The target is a GIY-YIG catalytic domain-containing protein from Herpetosiphon.

Target sequence: MEDQLIPLLRPMTIVPVANLIDQRNAVPAESGIYGWWFKTLPPQVPSAGCLQVDDWTLLHIGISPSGHNPKTTRHLRHRLNDHLSGGANRSTLRMSLGCLLSEQLNLCLAPHGASKYLTFGAGEQRLSHWLTQHTGISWMLHSQPWELKPIILKQYSLPLNINNNDHPFVATLKRLREQAKLQARLE

Starting minibinder sequence: MSEEERRLERELREYERKHNIEVWYAFAKKGGGKTYYFFGILQNGKKFIAISASDPEDLFRLMKSQLKGISEKALDRLQEILMKLFEAQ

Predicted starting complex, target first:
Amino acid sequence: MEDQLIPLLRPMTIVPVANLIDQRNAVPAESGIYGWWFKTLPPQVPSAGCLQVDDWTLLHIGISPSGHNPKTTRHLRHRLNDHLSGGANRSTLRMSLGCLLSEQLNLCLAPHGASKYLTFGAGEQRLSHWLTQHTGISWMLHSQPWELKPIILKQYSLPLNINNNDHPFVATLKRLREQAKLQARLE
Amino acid sequence: MSEEERRLERELREYERKHNIEVWYAFAKKGGGKTYYFFGILQNGKKFIAISASDPEDLFRLMKSQLKGISEKALDRLQEILMKLFEAQ
């Protein structure tokens, strides 16, 4: 039997983002691991070797909490809410997707407010809409999810995971993100 | 499949019908030098609950915290059935 973590492979564990917009409590307030699945690949993103279930492609996984810290109160619902309704300043996934989709969705990363946080401004709403139309989420509860993430990163092709990931797309993604951040600072 | 496994499977199916649940999987796998237990269950045809743990006690604590509307006694019985199935595999 393979060393793979099977719950991320089940079709019934993929909940379309459209189904979560008004029902965020469907995501448990517990520690665990999530997968972000795509029916439409963002521009430039390779899918070779990625896990596919029906027409969903797994491009990104994450955990909450991110490490062993007994003071943390972070859990899956918090992390997924950051990705679903936060800005690029609160979500590495939103920042990455916005950079990849910038021409398609007419997105421009720029400073916001006195604190100069970088977001896509009004474009964040178009990015959120894109997520509802093209993506789904799966999750698996685990009291110590930091134990599983390195195993998953070693075993799966995950082009949208930046840190501690050997995927060849990481270099391209980092360059796109840095280009957008530099351009945002010139404005 | 042993006669004990067949009996446990029948008991699980009766439990599923009574409590409107469907156990999609319950098994153990080795990964990263540890054994992980996996449990996936669909409740009321609507809510899918997926859990993994390296300690069966954590698995069942999470299971019980997520399965609303089922009595503690009934959840203890589900735990007994699942533990026996893990051991029979």

All structures and effects on binding described here are computed, not measured.

## Mutant 1: G32D

Q: With the starting design as the reference, what does G32D do in a binder loop?

A: It is expected to reduce affinity. Binder G32 only grazes target I151, and the mutant cannot be placed reliably on the target. So faint a contact does not explain the loss.

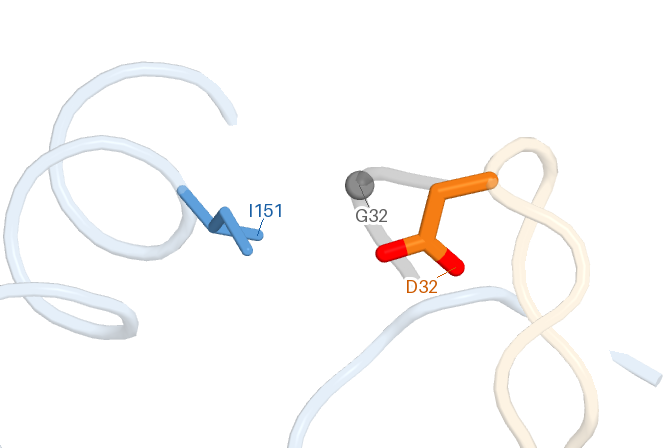
G32D overlaid on the reference pose near target I151, with the old side chain in gray, the new one in orange and target residues in blue. Here and below, any dashes link polar atoms that lie close in one sampled model; the text follows the consensus of the predictions, so the two can differ.

## Mutant 2: F27K and G32D

Q: What if G32D is paired with F27K, in the binder's first strand?

A: Predicted binding is greatly reduced. Binder F27 has no consistent target contact, and the mutant's binding mode is uncertain. Since the drop exceeds that for G32D alone, F27K seems to add harm, perhaps because the aromatic ring supports the binder's own fold.

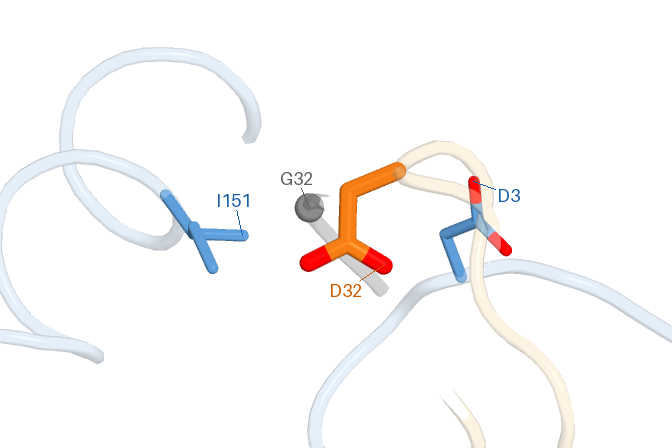
G32D from the double mutant, overlaid on the reference pose with target D3 and I151.

## Mutant 3: K34G

Q: How does K34G, in the binder's second strand, fare?

A: It is predicted to weaken binding sharply. Binder K34 forms a salt bridge with E147 on a target helix, and no dependable complex emerges with glycine. Losing the charge pair is a likely cause, though glycine may also loosen the strand.

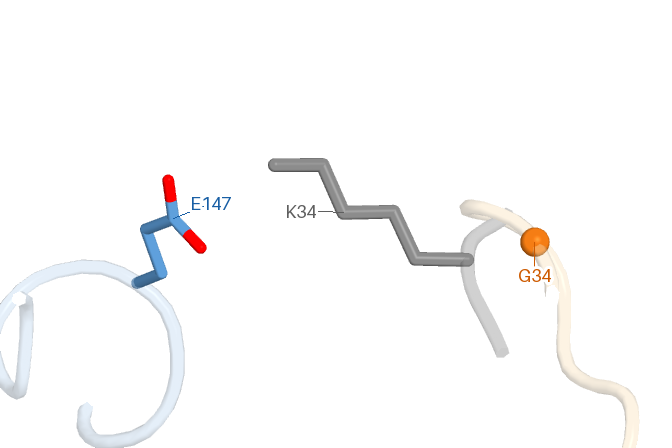
K34G overlaid on the reference pose beside target E147.

## Mutant 4: Q66K

Q: What follows from Q66K, in the binder's second helix?

A: The substitution is predicted to diminish binding greatly. Binder Q66 rests against target L141, whereas the lysine mutant has no well-defined placement. A full charge may be harder to accommodate beside that leucine than a neutral amide.

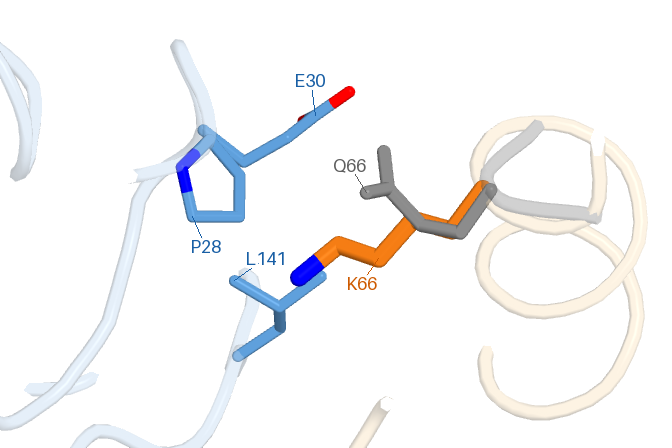
Q66K overlaid on the reference pose with target P28, E30 and L141.

## Mutant 5: I51T

Q: Does I51T, in the binder's third strand, change the prediction?

A: Yes, it is expected to reduce affinity substantially. Binder I51 packs against target L141, while its neighbours A50 and S52 hydrogen-bond to that residue, backbone to backbone. The mutant's contacts are uncertain, but the smaller, more polar threonine probably gives this strand pairing less hydrophobic cover.

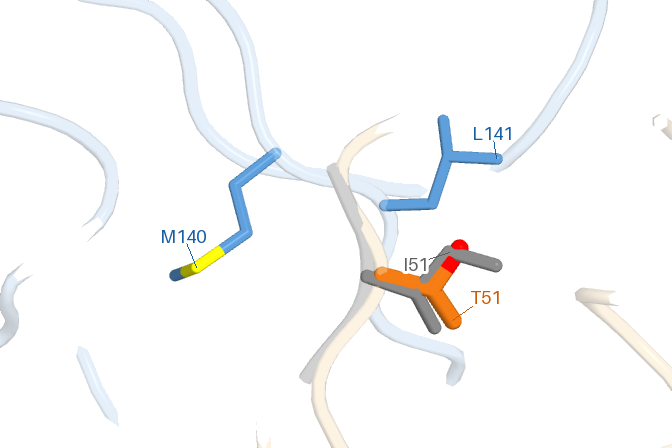
I51T overlaid on the reference pose with target M140 and L141.

## Mutant 6: F48Y and R61S

Q: What happens when the binder takes F48Y in its third strand and R61S in its second helix?

A: Predicted binding is much reduced. In the reference, binder F48 lies against target M12 and binder R61 brushes target S143. The mutant yields no trustworthy complex, and either the added hydroxyl or the missing arginine could be responsible.

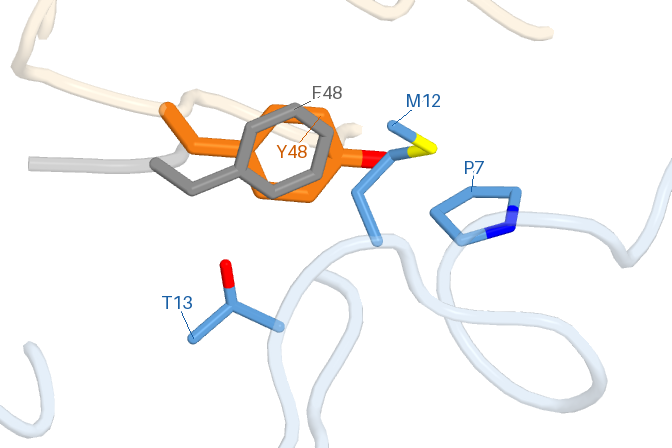
F48Y with target P7, M12 and T13.

## Mutant 7: K29I and A53Y

Q: How do K29I and A53Y, in the binder's first and third strands, act together?

A: They are predicted to weaken binding severely. Binder K29 leans on target M1 and binder A53 just reaches target H142, but their replacements cannot be located with confidence. Tyrosine might crowd the paired strands, although its effect cannot be separated from that of K29I.

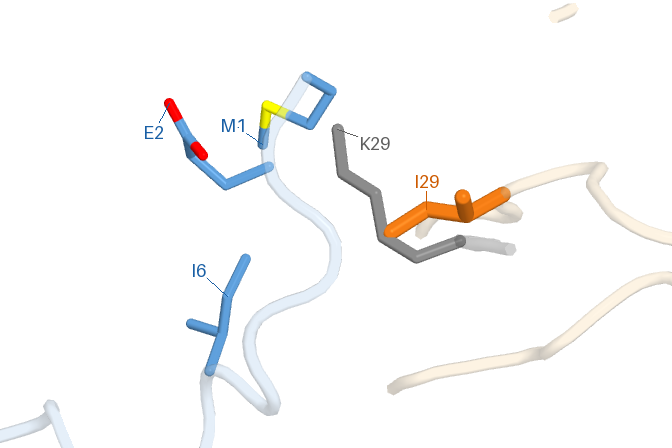
K29I overlaid on the reference pose with target M1, E2 and I6.

## Mutant 8: S65R

Q: What is the effect of S65R, in the binder's second helix?

A: It is predicted to boost binding greatly. Binder S65 hardly reaches E30 in a target loop, whereas arginine forms a salt bridge with it. Binder Q66 also gains a hydrogen bond to the same glutamate. Arginine's length and positive charge appear well matched to this acidic spot, and the mutant becomes the reference.

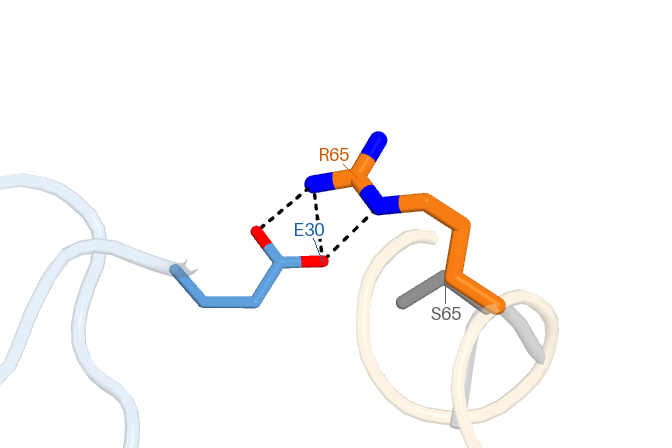
S65R beside target E30.

## Mutant 9: K30L and F39L

Q: What comes of adding K30L and F39L, in the binder's first and second strands?

A: The pair is expected to enhance affinity. Binder K30 has no lasting target contact, but L30 settles against I151 on the target helix. Binder position 39 makes no stable target contact with either side chain. Elsewhere, binder Y25 loses its packing with target P7, as does binder L62 with target E30.

The new hydrophobic contact is a plausible source of the gain, though neither substitution is tested alone. Both pass into the reference.

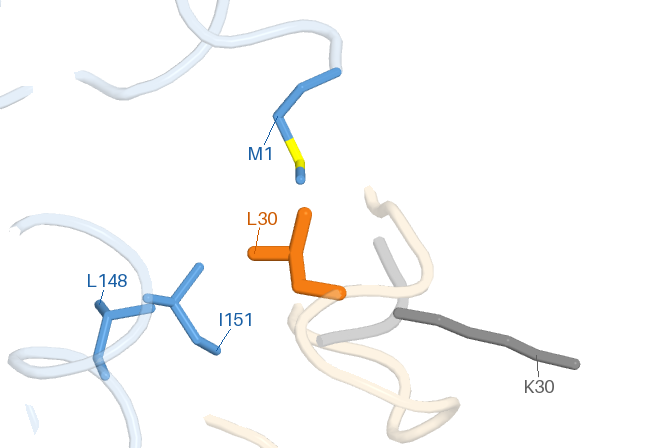
K30L with target M1, L148 and I151, the previous binder overlaid on the new pose.

## Mutant 10: G40E and F48Q

Q: How does the binder respond to G40E and F48Q, in its second and third strands?

A: Predicted binding is reduced. Unlike G40, binder E40 lies against target P7 and M12 and hydrogen-bonds to the M12 backbone. Binder F48 now rests on target T13 in the reference, while Q48 touches target M12 and T13 and hydrogen-bonds to the backbone and side chain of T13. Binder W24 also picks up target L5.

These added contacts do not explain the decline. One possibility is that stripping water from the new polar groups costs more than their hydrogen bonds repay. Neither substitution is kept.

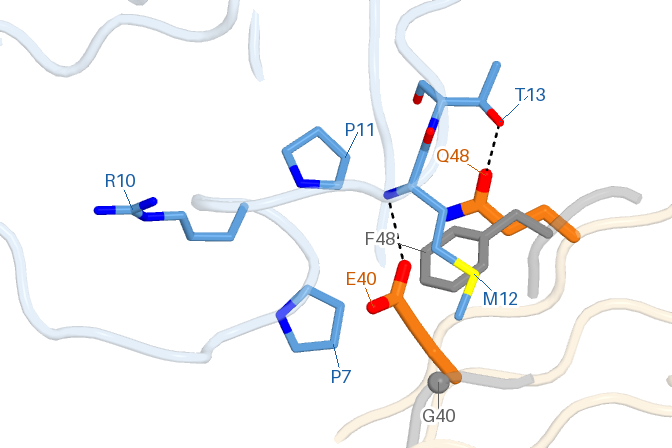
F48Q and G40E with target P7, R10, P11, M12 and T13.

## Mutant 11: I51L

Q: What does I51L do in the binder's third strand?

A: Predicted binding is essentially unchanged. Leucine sits against target L141 just as isoleucine does. Taken with I51T, this suggests that hydrophobic bulk matters more here than the exact branching. The reference retains I51.

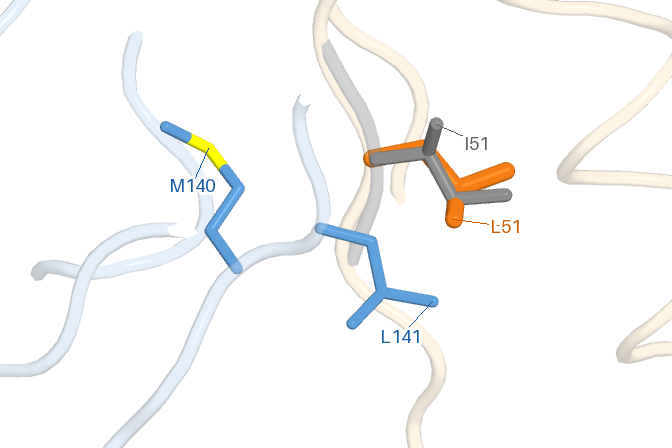
I51L with target M140 and L141.

## Mutant 12: G32D

Q: How does G32D fare in a binder that now carries S65R, K30L and F39L?

A: Here it is predicted to strengthen binding. Binder G32 has no persistent target contact in this reference, while D32 packs against target I151. Binder D58 meanwhile loses its hydrogen bond to target S143.

The same substitution is unfavorable in the starting design, so its effect depends on the surrounding sequence. Nearby binder L30 might help position the loop, but no mutant tests that link directly. G32D joins the reference.

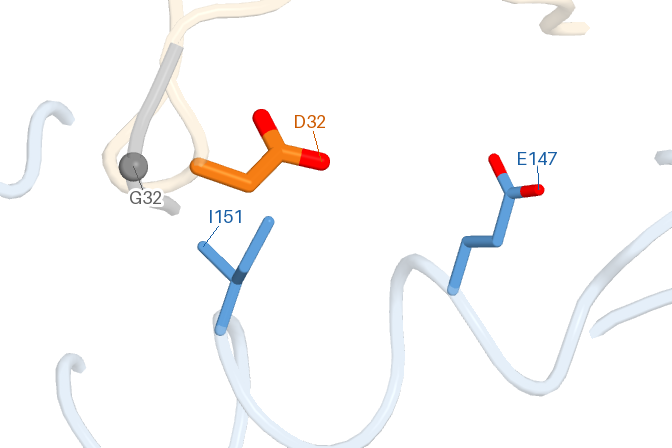
G32D with target E147 and I151.

## Mutant 13: F48R

Q: What about F48R, in the binder's third strand?

A: This substitution is predicted to diminish binding steeply. It removes the ring that lies on target T13 and leaves the binding mode unresolved. A flexible, charged side chain is probably a poor stand-in for phenylalanine's flat, nonpolar surface.

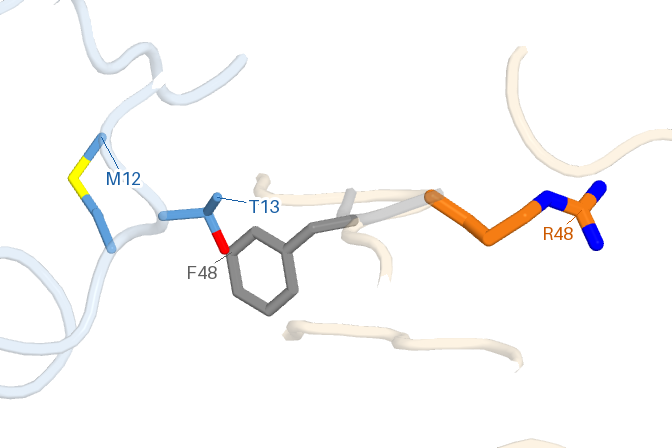
F48R overlaid on the reference pose with target M12 and T13.

## Mutant 14: S52Q

Q: Farther along that strand, what does S52Q bring?

A: It is expected to reduce affinity by a large margin. Binder S52 fits against target M140 and shares a backbone hydrogen bond with target L141. No reliable arrangement is found for the mutant, but glutamine's extra length could push the paired strands apart.

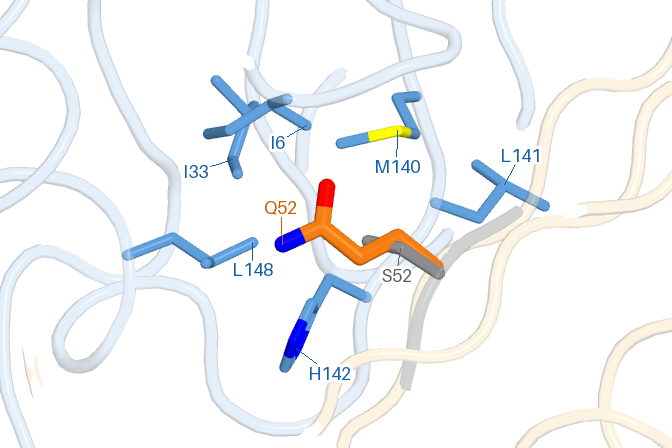
S52Q overlaid on the reference pose with target I6, I33, M140, L141, H142 and L148.

## Mutant 15: A26V and K34R

Q: Do A26V and K34R, in the binder's first and second strands, shift the outcome?

A: Predicted binding stays about the same. Binder position 26 has no regular target contact before or after, and binder R34 preserves the salt bridge to target E147. Target H142 gains packing from binder Y36 and hydrogen bonds from binder S52, without an evident net benefit. Neither substitution is carried forward.

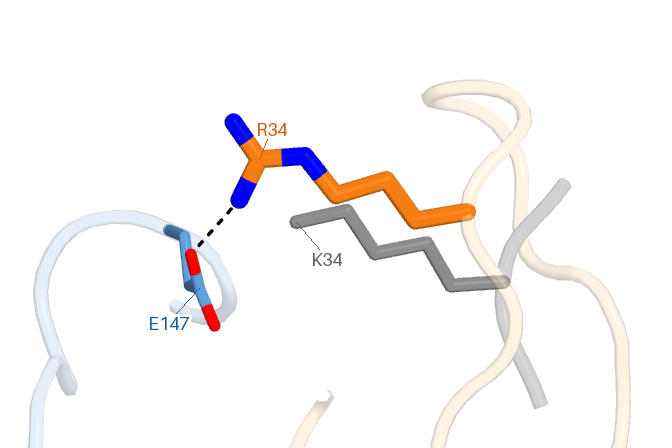
K34R beside target E147.

## What the predictions favor

The best design overall is mutant 12, which carries K30L, G32D, F39L and S65R. Its interface is modelled with confidence, and its predicted binding is greatly improved over the start.

Final minibinder sequence: MSEEERRLERELREYERKHNIEVWYAFAKLGDGKTYYFLGILQNGKKFIAISASDPEDLFRLMKRQLKGISEKALDRLQEILMKLFEAQ

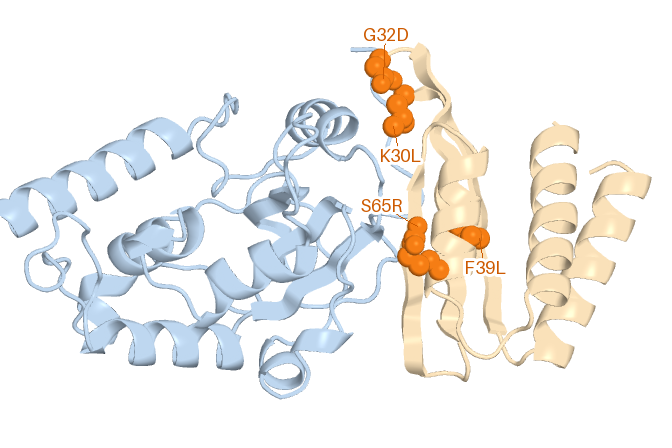
The final complex, with the target in pale blue, the binder in pale orange and side chains that differ from the start as orange spheres.

At the centre, the predictions favor a binder strand that pairs with the backbone of target L141 through A50 and S52. Binder position 51 suits isoleucine or leucine, and position 52 appears to need a small side chain. Around this pairing, binder F38 covers target P7, L8 and M140, binder L62 meets target L141 and H142, and binder F48 rests on target T13.

On the flanks, the predictions favor positive charges facing the target's glutamates: lysine or arginine at binder position 34 for target E147, and arginine at binder position 65 for target E30, supported by neutral Q66. Along the target helix, binder Y36 covers target L148 and binder L30 covers target I151. Binder D32 also meets that isoleucine, but is favored only in the design already carrying K30L, F39L and S65R.

The substitutions to avoid in the binder, by these predictions, are glycine at 34, threonine at 51, glutamine at 52 and lysine at 66. Binder F48 is also best retained: every mutant that makes it more polar is predicted to weaken binding, although only arginine is tested alone.